# Refining a nanobody against a Ferrimicrobium signal peptidase

The starting design is a nanobody (VHH) of 113 residues that sits mainly on loops of its target, an S26 family signal peptidase from Ferrimicrobium sp.

Target sequence: MRRRARLALSLPSLVMASGALAWAMVQRYEVVGDSMCPTLTHGDRLLVLKWRWVPVGRILVLQDSHSDDPFIKRLVRRSHSSIWVEGDNSLGSTDSRQLGWFSNKSVVGWAIYRYYPSSRAGSLIGE

Starting nanobody: DVQLVESGGGLVQPGGSLRLSCAASESNLSGYAVAWYRQGPGEQRELVAVITPSDSTKYADSVKGRFTISRDNAKNMVYLLMSNLRPEDTAVYYCNRSPRGPWGQGTQVTVSS

Here is the predicted structure of the unmutated complex.
């Protein structure tokens, strides 16, 4: 009897495939400007998980159709397909307080880790 | 993150001056942005001033020209120099490296004639 399902991947192959997928889901961003001060400062370098369904209170990278440059804000509130985002620096942030609701489709991802500078490196999940 | 300790508040007459201090007991403030916040009676906590690691500063419109945020890395301190104080500056003042906390007890500033 010959039963040939697709072979399960070996453990080393599964590890390598998982690593490649994780790499494809993560992108690096650099903070420009001070809209997220004091939490993030100009020149901070971040790992961003490209995932749209992010918990309220987390730091998002966004891109809307009117700008070539992505921007970084905190998710304050979500309503159906819309998000309300604010910079931590209310003194230097143009955000939902001026512009209103953004589409959830504007979300590029979730900033999960600051990897530079090394003196302030760490997880952003608790931030 | 580390709770910071505020000091230097007190009772002062309108037009007076105070210098608030912000210290970290177990952490270095150099290399971090630090912000001062205040919360008046029945009000939400509001951002007053921020200083970046490169000493760039921003101020709320209500305090521009009267308040100065500064940093002394050798002493591991951040300061808020408040001049020409007004009754509406009466609040508990907090410093922090994150608006999500943890928050210290703050330092009370009371401006009253």
């Amino acid at each position: 009897m010959r039963r040939r399902a697709r072979l399960a991947l070996s453990l080393p192959s599964l590890v390598m495939a998982s690593g490649a997928l994780a790499w494809a889901m993560v992108q690096r961003y650099e903070v420009v400007g001070d809209s997220m001060c004091p939490t993030l400062t100009h020149g901070d370098r971040l790992l961003v998980l490209k995932w749209r369904w992010v918990p309220v209170g987390r730091i998002l990278v966004l891109q809307d159709s009117h700008s070539d440059d992505p921007f970084i804000k905190r998710l304050v509130r979500r309503s159906h397909s819309s998000i309300w985002v604010e910079g931590d620096n209310s003194l230097g942030s143009t955000d939902s307080r001026q512009l209103g609701w953004f589409s959830n489709k504007s979300v590029v991802g979730w900033a999960i880790y600051r990897y530079y500078p090394s003196s302030r490196a760490g997880s952003l999940i608790g931030e | 993150d580390v709770q910071l300790v505020e000091s230097g508040g007190g009772l002062v007459q309108p037009g007076g001056s105070l210098r608030l201090s912000c210290a970290a007991s177990e952490s270095n403030l150099s290399g971090y942005a630090v912000a001062w916040y205040r919360q008046g009676p029945g009000e939400q906590r509001e951002l007053v001033a921020v200083i970046t690691p490169s000493d760039s500063t921003k101020y709320a419109d209500s305090v521009k020209g009267r308040f100065t945020i500064s940093r002394d890395n050798a002493k591991n301190m951040v300061y808020l120099l408040m001049s020409n104080l007004r009754p509406e500056d009466t609040a508990v003042y907090y410093c922090n490296r994150s608006p999500r906390g943890p928050w210290g007890q703050g330092t009370q500033v009371t401006v009253s004639s």

Every structure here is predicted, and every outcome is inferred from those structures without any measurement. Residues are numbered sequentially along each chain, not by an antibody scheme.

All three binding loops (CDRs) take part. In CDR1, A33 and A35 rest on target P38, while Y32 lies against target R120 and the backbone of G31 hydrogen-bonds to that arginine. In CDR2, P53 meets target T41 and K58 meets target L91. Framework residue L47 covers target N89 and L91. In CDR3, P99 sits against target D88, and R100 hydrogen-bonds to the backbone of target G57 and E127 while lying beside the similarly charged target R74.

## Trial 1: V50N

Problem: What happens when V50, in the binder's CDR2, becomes a polar asparagine?

Solution: V50N comes out behind in the prediction. Valine only grazes target C37 and N89, yet with asparagine the nanobody has no reliable placement. A polar amide may be costly in a partly covered spot without a hydrogen-bond partner.

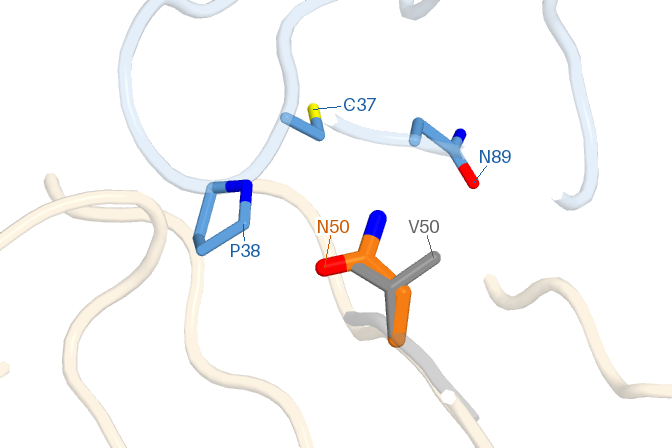
V50N laid onto the earlier pose, with the old side chain in gray, the new one in orange and target C37, P38 and N89 in blue. Only one of the repeated predictions is pictured each time, with dashes for its possible hydrogen bonds; a bond that most other predictions lack is treated as absent in the text.

## Trial 2: A35R

Problem: How does a long, charged arginine fare in place of binder A35?

Solution: A35R falls far behind the starting design. Alanine's methyl group fits against target P38, whereas the arginine variant finds no dependable pose. There is probably too little room beside the proline ring.

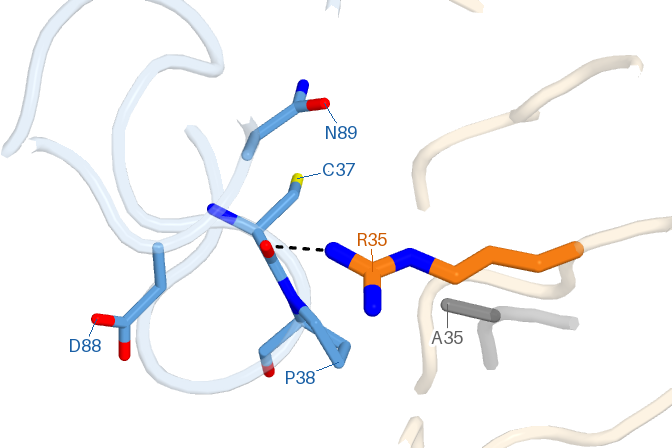
A35R with target C37, P38, D88 and N89.

## Trial 3: S98R

Problem: What does arginine do at S98, in the binder's CDR3?

Solution: The prediction puts S98R far behind. Serine lightly brushes target P38, T39 and E127, and replacing it leaves the complex uncertain. Light contact need not mean spare room, since a small residue may be tucked into a narrow gap.

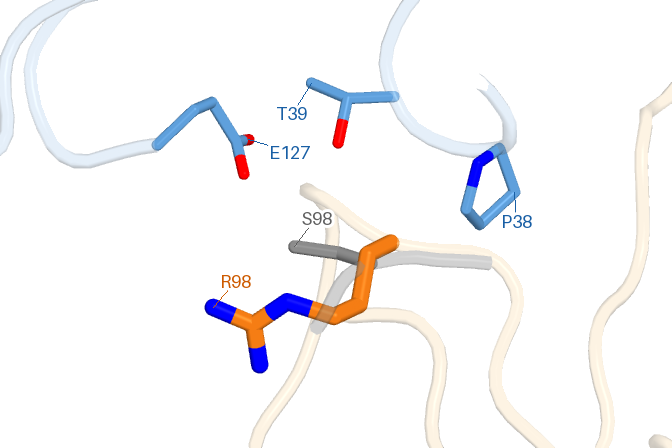
S98R with target P38, T39 and E127.

## Trial 4: Y32L

Problem: What follows from trading the aromatic ring of binder Y32 for leucine?

Solution: Y32L comes out about level, and tyrosine stays. Both side chains lie against target R120. Arginine has a hydrocarbon stretch that suits nonpolar neighbors, and in this design either partner seems adequate.

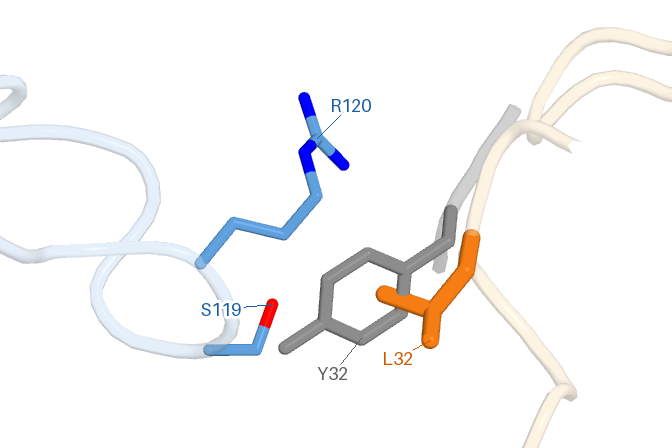
Y32L beside target S119 and R120.

## Trial 5: A35L

Problem: How does an uncharged leucine compare with alanine at binder position 35?

Solution: A35L lands far behind. Alanine's fit on target P38 again gives way to an uncertain pose. Because both a charged and a nonpolar replacement fare badly, size is the likely shared cause.

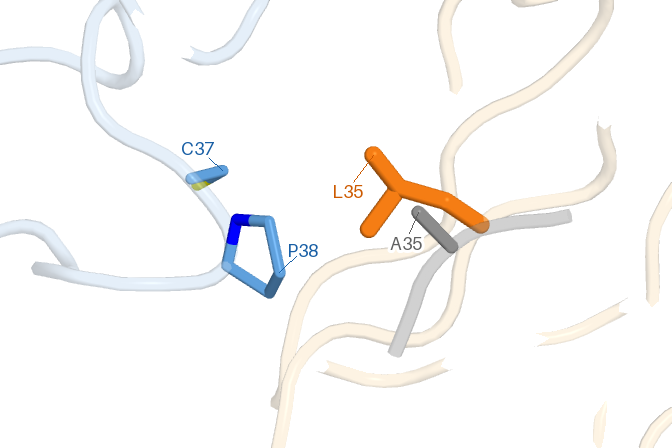
A35L with target C37 and P38.

## Trial 6: S98G

Problem: What if binder S98 becomes glycine, which has no side chain?

Solution: S98G ties, roughly, with the starting design and is not kept. Glycine still skims target P38 and T39 but no longer reaches E127, while binder Y32 gains a hydrogen bond to the backbone of target S119. Shrinking this position appears tolerable here.

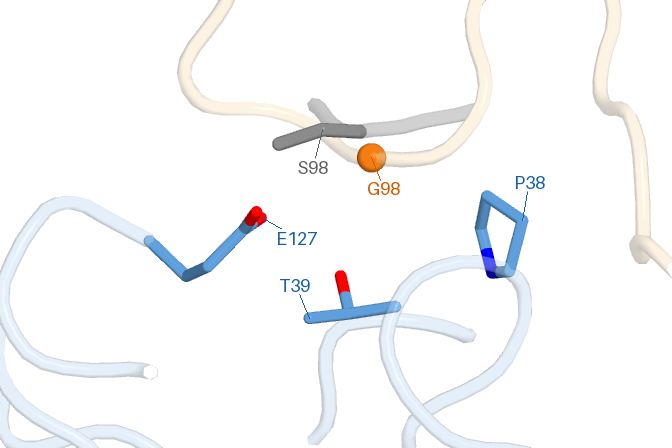
S98G with target P38, T39 and E127.

## Trial 7: P99V

Problem: How does the binder's CDR3 respond when P99 becomes valine?

Solution: P99V comes out ahead in the prediction and becomes the best design so far. Valine rests on target D88 just as proline does, but its neighbors gain hydrogen bonds: binder S98 to target E127, and binder R100 to the backbone of target G126. Proline's ring restricts the backbone, so removing it may let the loop settle more closely.

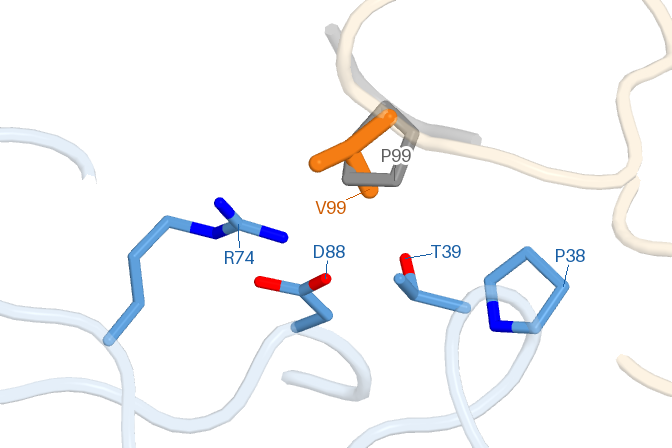
P99V among target P38, T39, R74 and D88.

## Trial 8: A33V

Problem: With V99 carried forward, what is the effect of valine at binder A33?

Solution: A33V trails the best design so far by a wide margin. Alanine nestles against target C37 and P38 in that design, and the valine variant cannot be placed with confidence. Even two extra methyl groups seem to crowd this spot.

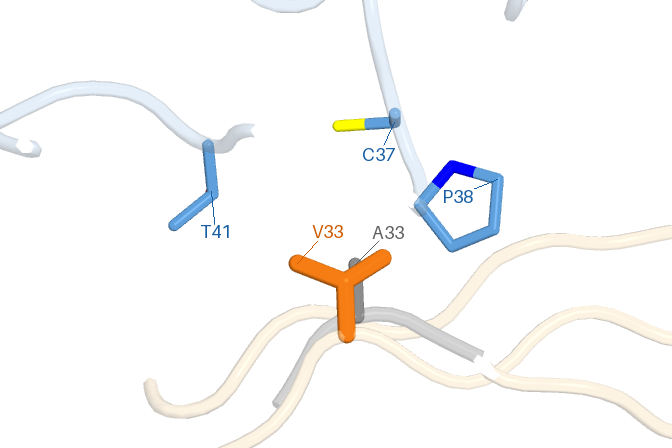
A33V with target C37, P38 and T41.

## Trial 9: G31N

Problem: What comes of giving G31, in the binder's CDR1, an asparagine side chain?

Solution: G31N moves far ahead in the prediction and is kept alongside P99V. The backbone hydrogen bond to target R120 survives, and the new side chain lies against target S119. Binder V99 also gains contact with target R74. Asparagine plausibly fills unused space beside a polar serine, and may help seat the wider interface.

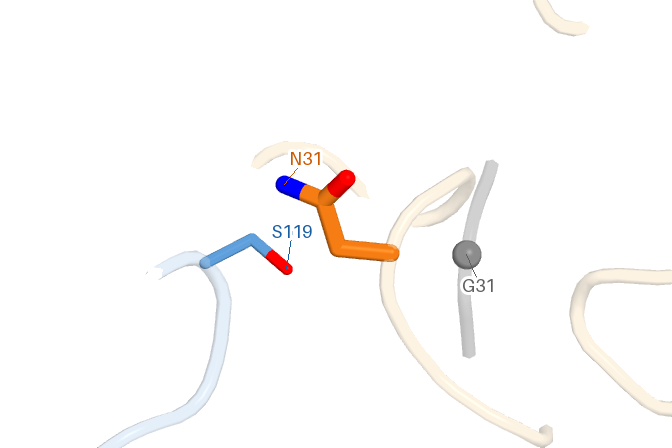
G31N beside target S119.

## Trial 10: K58R

Problem: Does it matter whether lysine or arginine carries the positive charge at binder position 58?

Solution: K58R leaves the prediction essentially unchanged and is not adopted. Arginine keeps lysine's contact with target L91 and adds a hydrogen bond to that residue's backbone. An extra bond does not guarantee a gain, perhaps because it only replaces one with water.

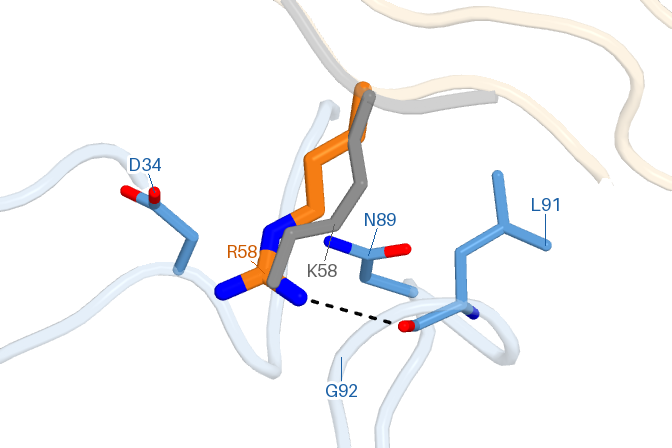
K58R with target D34, N89, L91 and G92.

## Trial 11: K58E

Problem: What happens when glutamate reverses the charge of binder K58?

Solution: K58E comes out ahead, joining G31N and P99V in the best design so far. Glutamate retains the contact with target L91 and forms a hydrogen bond to target N89. A carboxylate is a good acceptor for an asparagine amide, which may explain the gain, although the change of charge could also contribute.

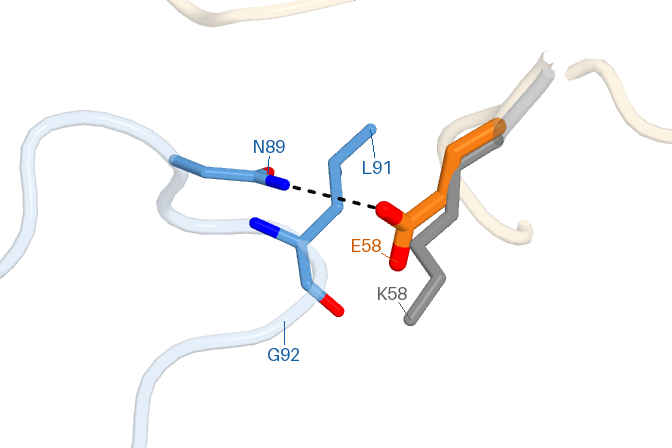
K58E with target N89, L91 and G92.

## Trial 12: P53L

Problem: How does leucine fare in place of P53, in the binder's CDR2?

Solution: P53L drops far behind. In the best design so far, proline only brushes target T41 and R120, while leucine makes fuller contact with T41. These contacts do not explain the loss; proline may be holding the loop in shape.

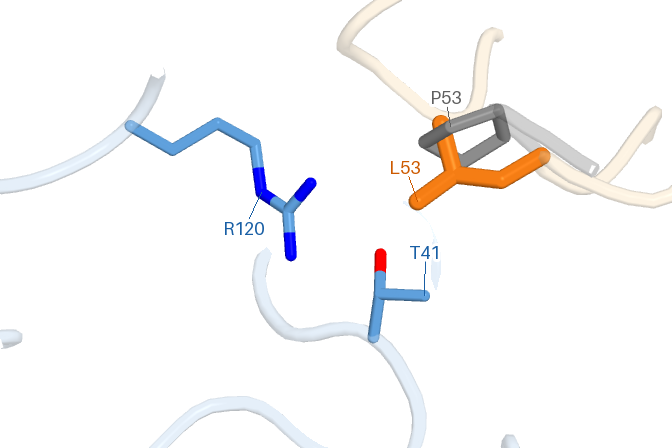
P53L with target T41 and R120.

## Trial 13: Y32L

Problem: What does leucine do at binder position 32 now that N31, E58 and V99 are present?

Solution: This time Y32L comes out behind. Tyrosine and leucine both still touch target R120, so the contacts offer no clear reason. The ring may matter more in the altered interface, and a substitution that is neutral in one design need not be neutral in another.

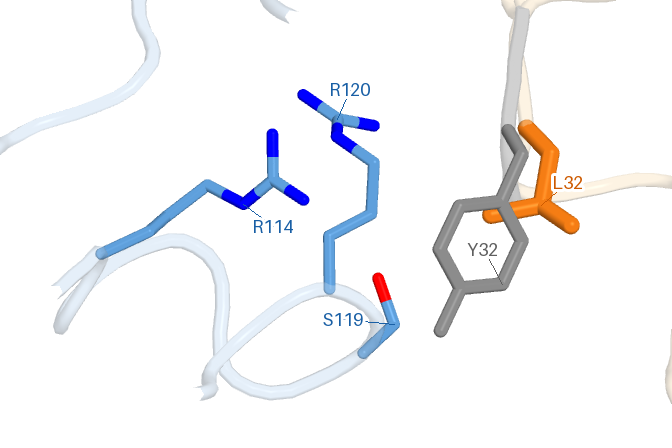
Y32L with target R114, S119 and R120.

## Trial 14: S98L

Problem: What is the result of putting a nonpolar leucine at binder S98?

Solution: S98L finishes far behind in the prediction. Serine now hydrogen-bonds to target E127, which leucine's side chain cannot do, and the variant has no trustworthy pose. Crowding probably adds to the cost, as suspected for arginine.

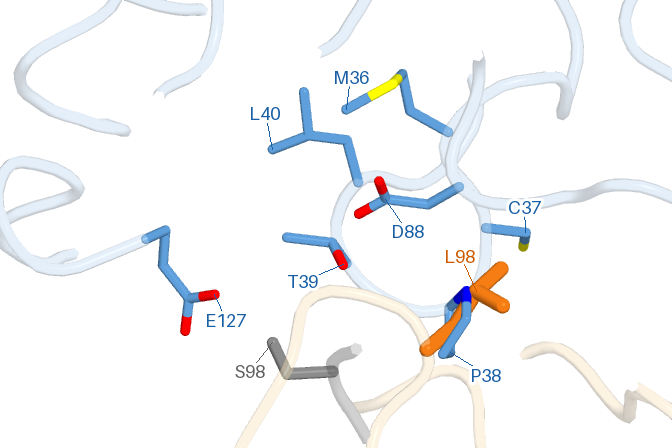
S98L laid onto the earlier pose, with target M36, C37, P38, T39, L40, D88 and E127.

## Trial 15: Y32W

Problem: How does the larger ring system of tryptophan compare with binder Y32?

Solution: Y32W runs about even with the best design so far, so tyrosine remains. Both residues lie against target R120. Flat aromatic faces pair well with arginine, which may be why tryptophan holds its ground in a design where leucine does not.

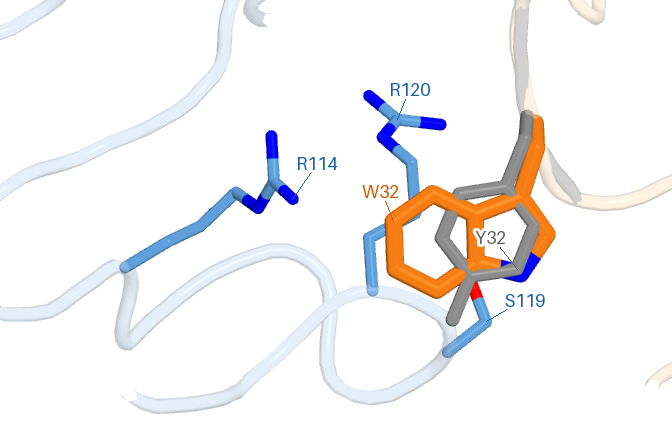
Y32W with target R114, S119 and R120.

## Trial 16: P53F

Problem: What if binder P53 becomes an aromatic phenylalanine?

Solution: The prediction places P53F far behind. Proline's faint contacts with target T41 and R120 give way to a fuller one with R120. As with leucine, closer contact accompanies a poorer result, suggesting that proline's compactness or rigidity is what counts.

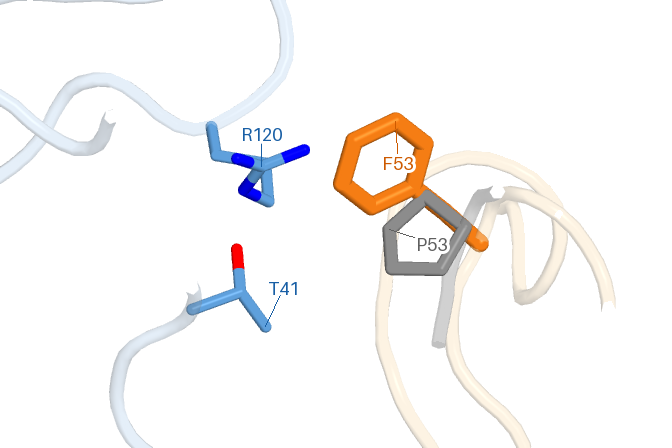
P53F with target T41 and R120.

## Trial 17: S98Y

Problem: Tyrosine carries a hydroxyl, as serine does; how does it fare at binder position 98?

Solution: S98Y comes out far behind. Serine's hydrogen bond to target E127 is part of a well-defined complex, whereas tyrosine leaves the placement in doubt. Its hydroxyl sits much farther out on a bulky ring, and the losses with arginine, leucine and tyrosine all point to a size limit.

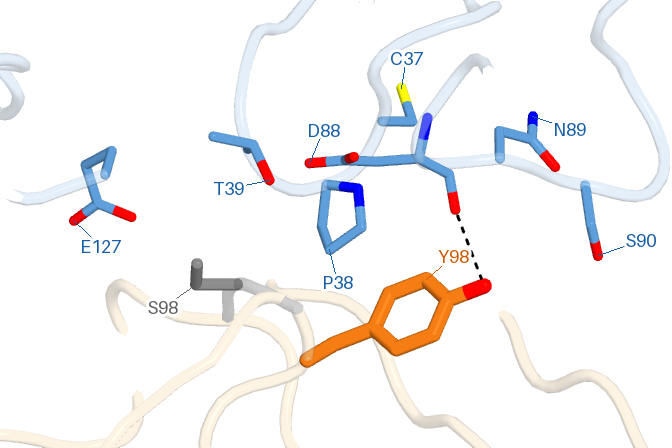
S98Y among target C37, P38, T39, D88, N89, S90 and E127.

## Trial 18: A33F

Problem: What does a phenylalanine ring do in place of binder A33?

Solution: A33F ends up a long way behind. Alanine sits on target P38, and no convincing pose emerges with phenylalanine. Aromatic rings often stack well on proline, but a site that appears too tight for valine is unlikely to admit one.

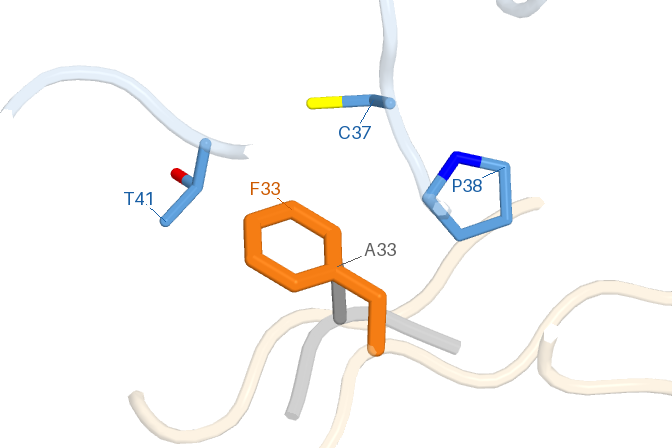
A33F with target C37, P38 and T41.

## Trial 19: Y59I

Problem: What happens when Y59, in the binder's CDR2, becomes isoleucine?

Solution: Y59I is about level in the prediction and is not carried forward. Either residue only grazes target L91. Binder E58 loses its own contact with that leucine, at no evident cost. Position 59 seems peripheral to the interface.

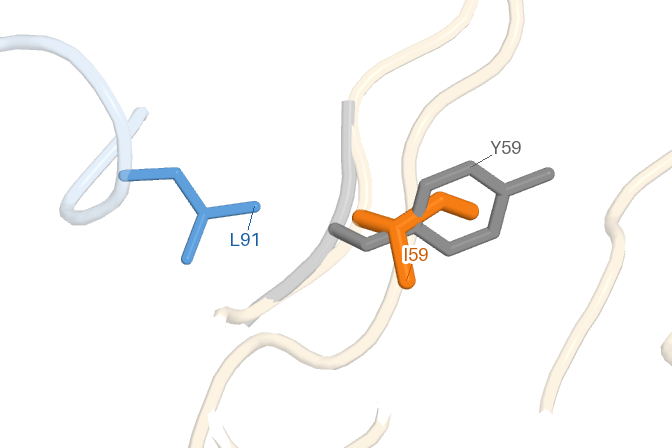
Y59I beside target L91.

## The final design

The best design overall carries G31N, K58E and P99V. It comes out far ahead of the starting nanobody in the prediction, and its interface is modelled with confidence.

Final nanobody: DVQLVESGGGLVQPGGSLRLSCAASESNLSNYAVAWYRQGPGEQRELVAVITPSDSTEYADSVKGRFTISRDNAKNMVYLLMSNLRPEDTAVYYCNRSVRGPWGQGTQVTVSS

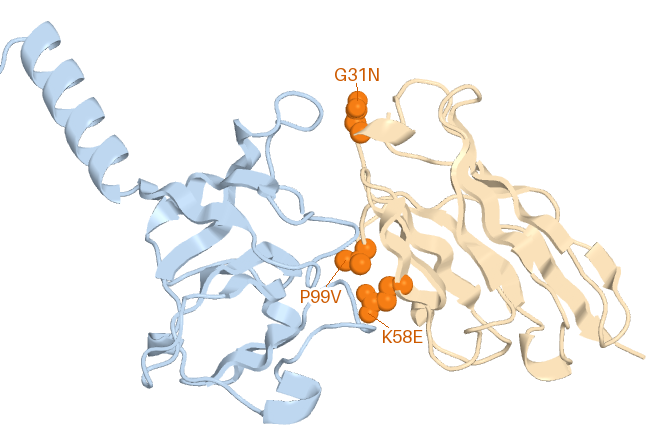
The whole final complex, with the target in pale blue, the binder in pale orange and the side chains changed by G31N, K58E and P99V as orange spheres.

## What this target wants from a binder

Around target P38, the predictions favor small side chains: alanine at binder positions 33 and 35, and serine at 98, where it can hydrogen-bond to target E127. Glycine is tolerated at 98, though it is tried only before that bond forms. Nearby, the nonpolar binder V50 rests on target C37, and binder L47, which is never varied, covers target N89 and L91.

At target S119 and R120, they favor asparagine at binder position 31 and an aromatic residue, tyrosine or tryptophan, at 32. In CDR2, they favor proline at 53 and, at 58, a glutamate that hydrogen-bonds to target N89.

In CDR3, valine is preferred to proline at 99, where it lies against target R74 and D88. Binder R100 hydrogen-bonds to the backbone of target G57 and G126 despite the nearby positive charges of target R58 and R74. No trial tests an alternative there.

The predictions argue against added bulk at binder positions 33, 35 and 98, large hydrophobic residues at 53, asparagine at 50 and, in the final design, leucine at 32.